Scientist: The nanobody covers a patch of strand, helix and loop on a rhodanese domain-containing protein from Bacteroidota.

The target sequence is: MKKIFLLLLPYLFCSLGCTAQKAIRMKSVEAQNFIKNNKELVIIDVRTPEEFEEGHLKGAINIDVKKSDFEEQIAKLDTSKTYLVYCRSGRRSAGAVRIMHNKNFKSLYEISDGFMGWANKGLPVEK

The starting nanobody is: QVQLQESGGGTVQPGGSLKLSCSAAPESFSSLRMMGWFRQAPGQEREFVAGIFWSVGLTYYADSVKGRFTISRDNAMNAVYLQMNSVKAEDTAVYYCAASLSNNLIVRPSYFDYWGQGTQVTVSS

Modelled complex:
């Protein structure tokens, strides 16, 4: 009787664990330190071009997740690189990270409080 | 004004390799954000091949060339290269170097600000 319960338990936990690893989330101050320590990091701003032009993280590349060609454009990128993804508040970037994860992007990070959190902390912005 | 110059075109057998080069004057490179390669076969529209974000070195590719072609940069020479491996007949085209002042991931020809004059690549047995 004990052996039957043990066999069922590993299958359940493996299934749950496999769905929990889409991206590592961090807030803006933690993200700034992460950027400083990882010079090869690719920063993706998934906001609109208009939002991007008003201010963004230094060196960020704009790929608007609301555009119909977002998945096509993301598919062109090197999936082995490390990406730090953000939007205004975290909602759009969660969707973008899900798409990138499903396309086998190997190393994904997210700024969970978005550009709002970044700007509210007075962190560096470029235009 | 940025002036782009391609070189390295020619004839290659199927399955062979060819390396294209693109250069610009050094004073022009400080304003560039992206560089890339497009191609145009007879009777076809100009299509994206490969691109690179200059500052971070991130590369991106059309599906038709992914795994066969490699774009790279040489900061010292202010040059971008396209290494074409395992070439196919459908790779026959005029290849254009292009550059953009924008950090947006856009692969349409209308979003590139500067163009080279093109170099012919012919894949024939």
């Amino acid at each position: 009787m004990k052996k039957i319960f043990l066999l069922l338990l590993p299958y359940l936990f493996c299934s749950l664990g496999c769905t929990a690893q889409k991206a590592i989330r961090m807030k803006s101050v933690e993200a700034q330190n992460f950027i400083k320590n990882n010079k090869e990091l690719v920063i993706i701003d998934v906001r609109t071009p208009e939002e991007f032009e008003e201010g963004h993280l230094k060196g960020a590349i704009n790929i608007d997740v609301k555009k119909s060609d977002f998945e096509e454009q993301i598919a062109k990128l090197d999936t082995s690189k490390t990406y730090l993804v953000y939007c205004r508040s975290g909602r759009r970037s969660a969707g973008a990270v899900r798409i990138m994860h499903n396309k086998n992007f190997k190393s994904l990070y997210e700024i969970s409080d978005g550009f709002m959190g970044w700007a509210n902390k007075g962190l560096p912005v470029e235009k | 004004q940025v002036q782009l110059q391609e070189s390295g075109g020619g004839t290659v057998q199927p399955g062979g390799s060819l390396k294209l080069s693109c250069s610009a004057a050094p004073e022009s490179f400080s304003s560039l954000r992206m560089m890339g390669w497009f191609r145009q076969a007879p009777g076809q529209e100009r299509e994206f091949v490969a691109g690179i974000f200059w500052s971070v070195g991130l590369t991106y590719y059309a599906d038709s060339v992914k795994g066969r072609f490699t774009i790279s940069r040489d900061n010292a020479m202010n040059a971008v290269y396209l290494q074409m491996n395992s070439v196919k007949a459908e790779d026959t085209a005029v290849y254009y170097c292009a550059a953009s002042l924008s950090n947006n991931l856009i692969v349409r020809p209308s979003y590139f600000d500067y163009w080279g004059q093109g170099t012919q690549v012919t894949v024939s047995s």

What does that patch offer?

Colleague: Numbering each chain sequentially, with no antibody scheme, the target offers a strand at I61 to I63, helical residues including F52, Q73 and K76, and nonpolar V42 and L77. Every structure, gain, loss and tie here is computed, not measured.

Scientist: What does the first trial, F53M in CDR2, do?

Colleague: Predicted binding is far weaker. The binder's F53 rests against the target's I61, and with methionine no reliable pose emerges. A flexible nonpolar chain apparently cannot replace the ring.

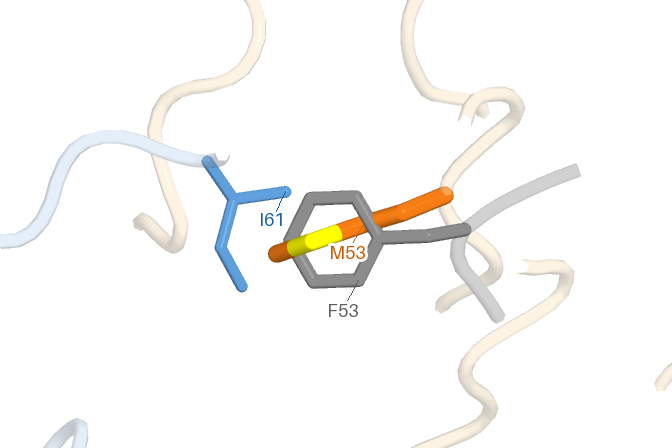
F53M beside target I61, with the old side chain gray, the new one orange and target residues blue. Only one of the repeated predictions is pictured each time, with dashes for its possible hydrogen bonds; a bond that most other predictions lack is treated as absent in the text.

Scientist: And F53N?

Colleague: It is a much poorer predicted binder, with no dependable placement. A small polar amide probably makes a poor partner for the hydrocarbon side chain of target I61.

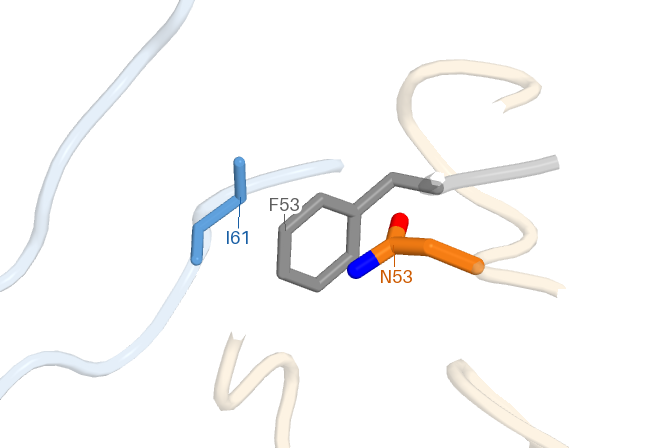
F53N beside target I61.

Scientist: What about N104G, in CDR3?

Colleague: Predicted binding is weaker. The asparagine only grazes target F52 and N62, and the variant's pose is uncertain, so contacts explain little. Glycine may loosen the loop.

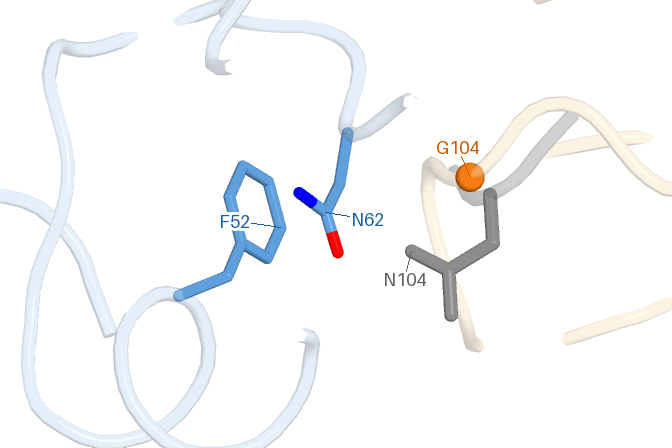
N104G with target F52 and N62.

Scientist: How does F53D fare?

Colleague: Far weaker predicted binding results, and the complex is left unsettled. Where the ring covers target I61, aspartate would presumably pay heavily to shed its water.

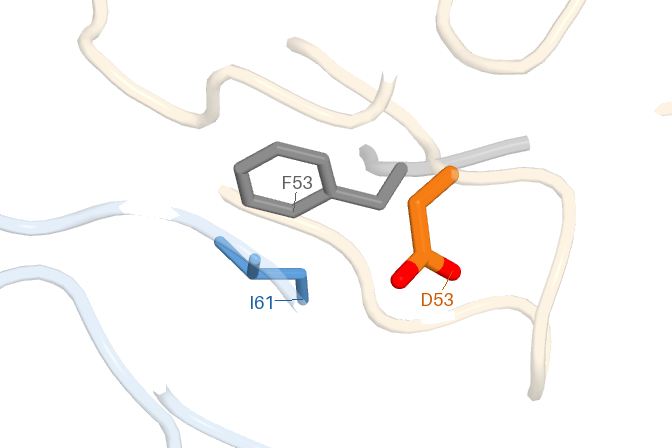
F53D next to target I61.

Scientist: And N103D, in CDR3?

Colleague: That makes a poorer predicted binder. The binder's N103 hydrogen-bonds to the backbone of target A60 and pairs backbone to backbone with N62. The variant cannot be placed reliably, perhaps because aspartate lacks the amide's hydrogen-bond donor.

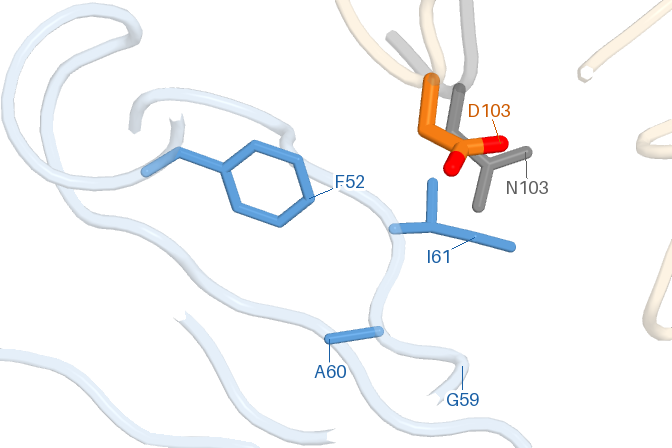
N103D with target F52, G59, A60 and I61.

Scientist: What happens with L105F, in the same loop?

Colleague: Predicted binding is stronger, and the mutation is carried forward. Phenylalanine keeps leucine's backbone bond to target N62 and its packing against I63, Q73 and L77, while adding K76. The larger ring seems to fill the space between strand and helix more fully.

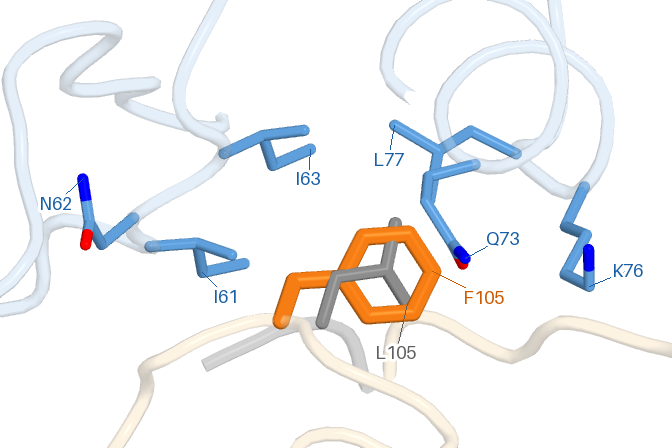
L105F among target I61, N62, I63, Q73, K76 and L77.

Scientist: On that background, what does V107H do?

Colleague: It gives a far poorer predicted binder than the best design so far. This CDR3 valine lies against target K76, whereas histidine yields no trustworthy pose. A bulkier, more polar ring may fit badly along the lysine's hydrocarbon stem.

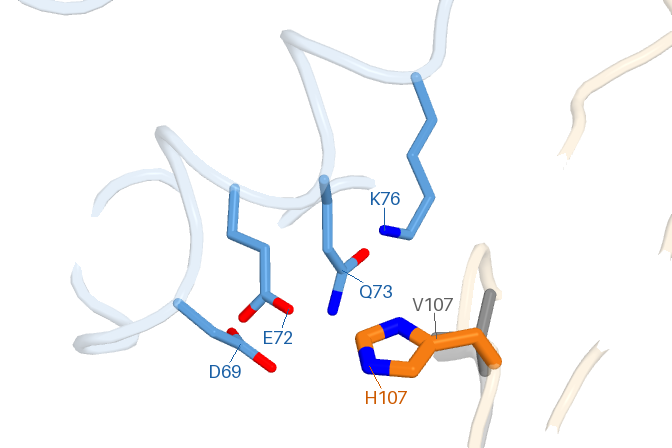
V107H with target D69, E72, Q73 and K76.

Scientist: And L58Q, in CDR2?

Colleague: Predicted binding is much weaker, with the docking uncertain. In the best design so far, leucine only brushes target V42, I61, L77, D78, K81 and Y83. Such light contacts hardly explain the drop, though an amide may be unsuited to this partly nonpolar spot.

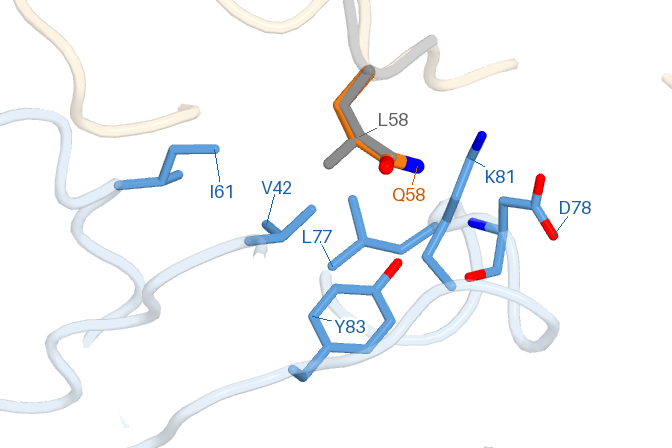
L58Q laid onto the earlier design's pose, with target V42, I61, L77, D78, K81 and Y83.

Scientist: What comes of F53T?

Colleague: It is a far poorer predicted binder and finds no convincing pose. Threonine is probably too short to cover target I61 as the ring does.

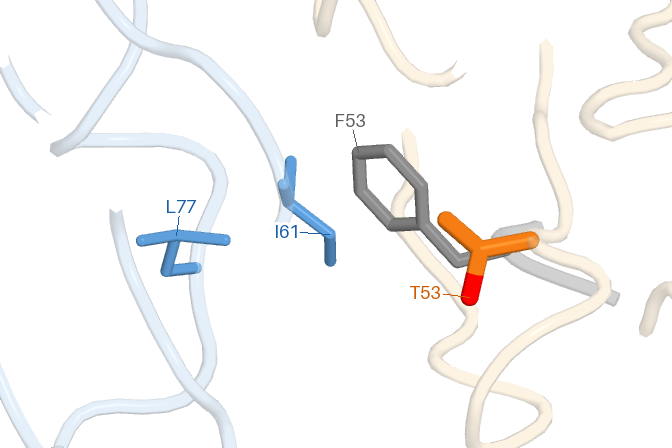
F53T with target I61 and L77.

Scientist: How about I106T, in CDR3?

Colleague: This is a better predicted binder, so I106T joins L105F. Isoleucine has no consistent contact with the target, and threonine just skims Q73. That explains little, although a smaller, polar side chain may suit a position outside the main packing.

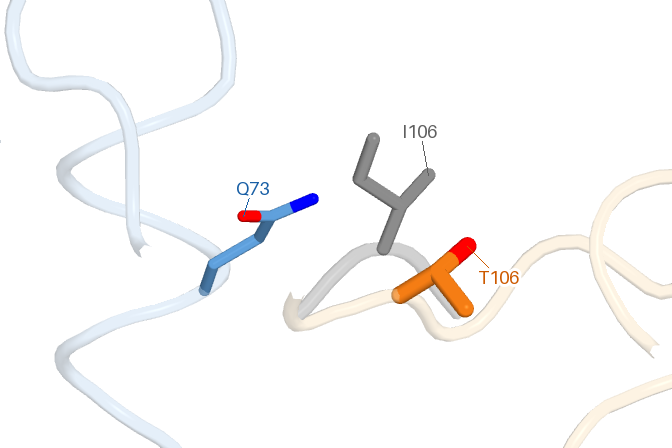
I106T near target Q73.

Scientist: With both in place, what does L58F do?

Colleague: Predicted binding becomes far weaker. The binder's L58 now nestles against target V42 and L77, but the phenylalanine variant has no secure placement. Since glutamine also fares badly, shape probably matters here as well as nonpolar character.

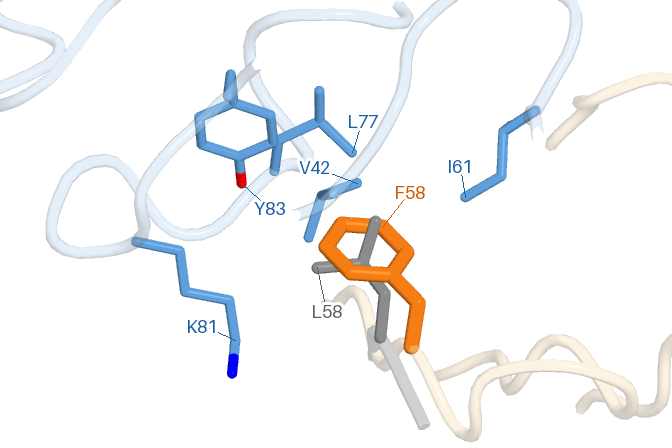
L58F with target V42, I61, L77, K81 and Y83.

Scientist: And R108H, in CDR3?

Colleague: Predicted binding is about the same, and the mutation is not kept. Arginine's salt bridge to target D69 disappears, histidine makes no lasting contact, and the binder's L58 stops packing against target V42. Neither lost contact appears essential.

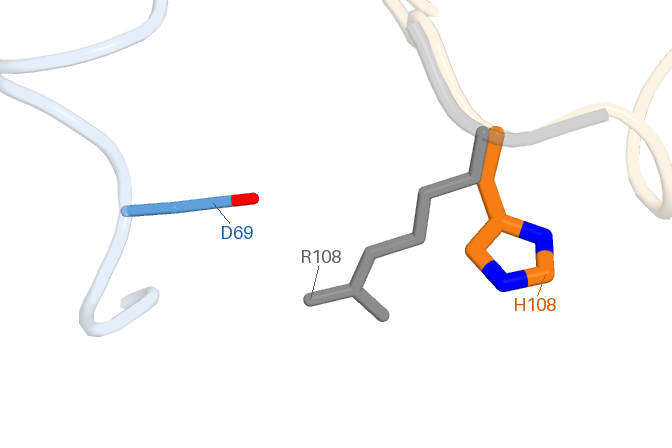
R108H with target D69.

Scientist: What does the N103M trial show?

Colleague: It gives a poorer predicted binder. Methionine retains the backbone pairing with target N62 and the packing that asparagine now makes against F52, and it adds I61. However, it loses the hydrogen bond to A60, which seems to outweigh the extra packing.

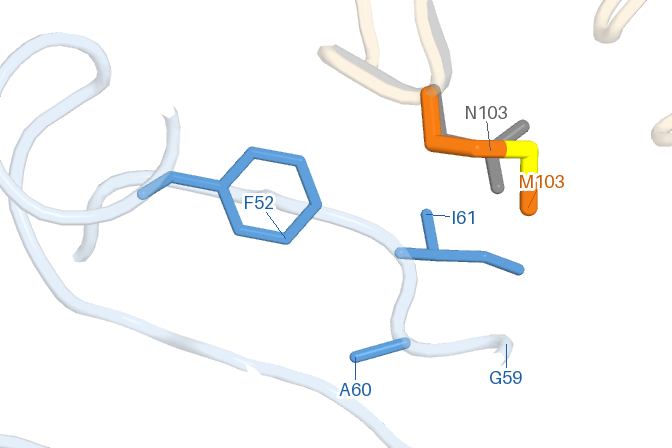
N103M with target F52, G59, A60 and I61.

Scientist: And N103Y?

Colleague: Again predicted binding is weaker. Tyrosine keeps the bond to target N62 and meets I61, but gives up the F52 packing and the A60 bond. Elsewhere, binder L58 loses its packing with target V42, and binder F105 with target K76, so the large ring may shift the fit.

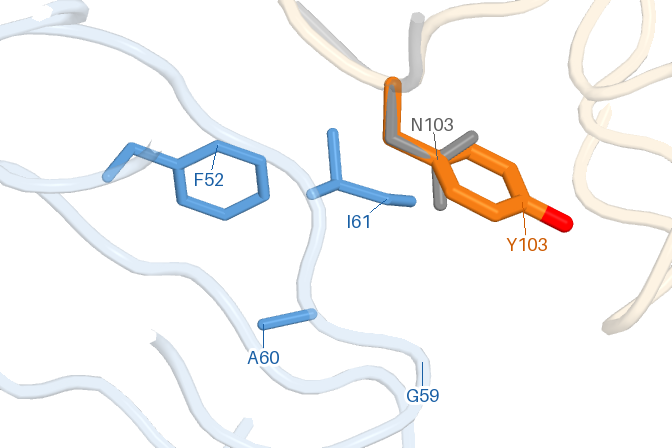
N103Y with target F52, G59, A60 and I61.

Scientist: What about N104V?

Colleague: It is a far better predicted binder and becomes the best design so far. Where asparagine only skirts target P49, F52, E53 and N62, valine packs against P49, F52 and N62. A compact nonpolar group likely suits the proline and phenylalanine rings. The gain comes even though the binder loses L58's packing with target V42, framework K66's hydrogen bond to the backbone of target A75, and R108's salt bridge to target D69.

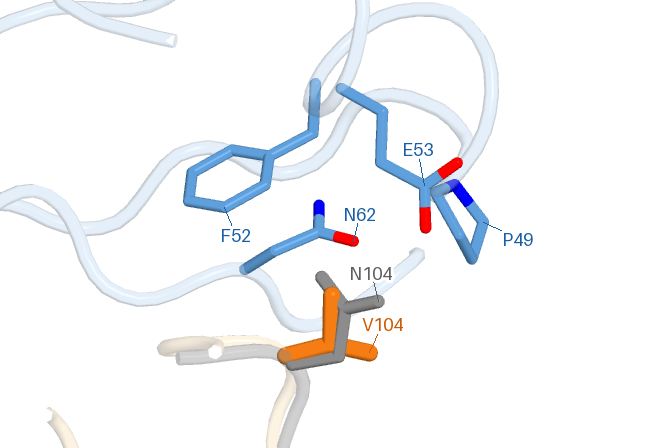
N104V with target P49, F52, E53 and N62.

Scientist: And T59Y, in CDR2?

Colleague: Predicted binding is far weaker. Threonine makes only glancing contact with target K76, and tyrosine leaves the pose in doubt. The contacts do not explain this result.

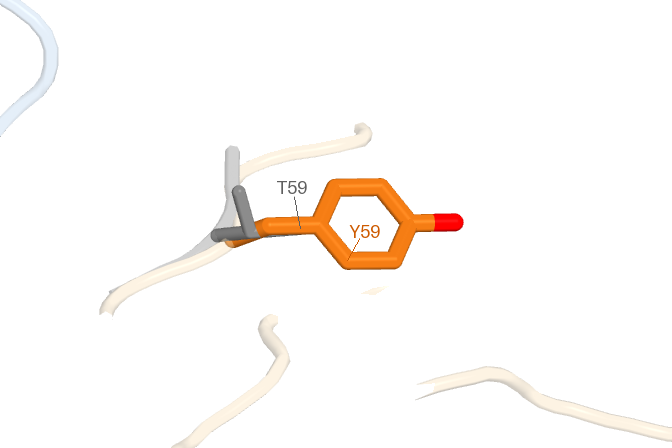
T59Y, with no target residue close enough to be drawn.

Scientist: Which design is best overall?

Colleague: The one carrying N104V, L105F and I106T. It is a far better predicted binder than the start, with a confidently modelled interface.

Its sequence is: QVQLQESGGGTVQPGGSLKLSCSAAPESFSSLRMMGWFRQAPGQEREFVAGIFWSVGLTYYADSVKGRFTISRDNAMNAVYLQMNSVKAEDTAVYYCAASLSNVFTVRPSYFDYWGQGTQVTVSS

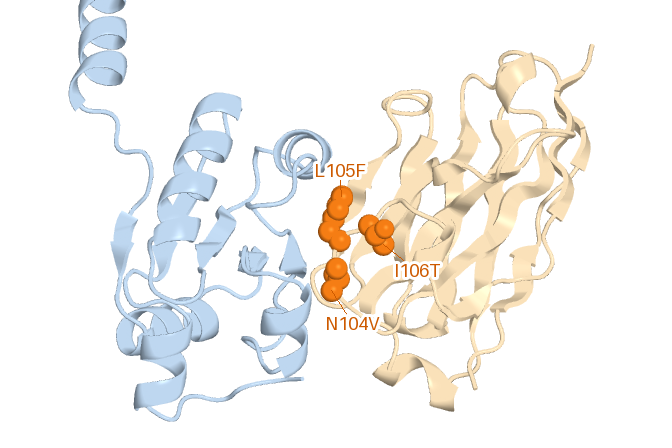
The final complex, with the target pale blue, the binder pale orange and the side chains that differ from the start as orange spheres.

Scientist: So what does this target want from a binder?

Colleague: The predictions favor a CDR3 whose positions 103 and 105 pair with the backbone of target N62, surrounded by close packing. They prefer asparagine at 103 for its bond to target A60, compact nonpolar valine at 104 against P49 and F52, and an aromatic ring at 105 against I63, Q73, K76 and L77. Threonine is favored over isoleucine at 106, and valine over histidine at 107.

In CDR2, they favor keeping the F53 ring on target I61 and the aliphatic L58 on target L77. Binder V56 and Y60 also pack against target V42 and K76 respectively, though no trial tests them. The salt bridge from binder R108 looks dispensable.

The predictions argue against giving up the ring at binder position 53 or the amide at 103, and against glutamine or phenylalanine at 58, tyrosine at 59 and glycine at 104.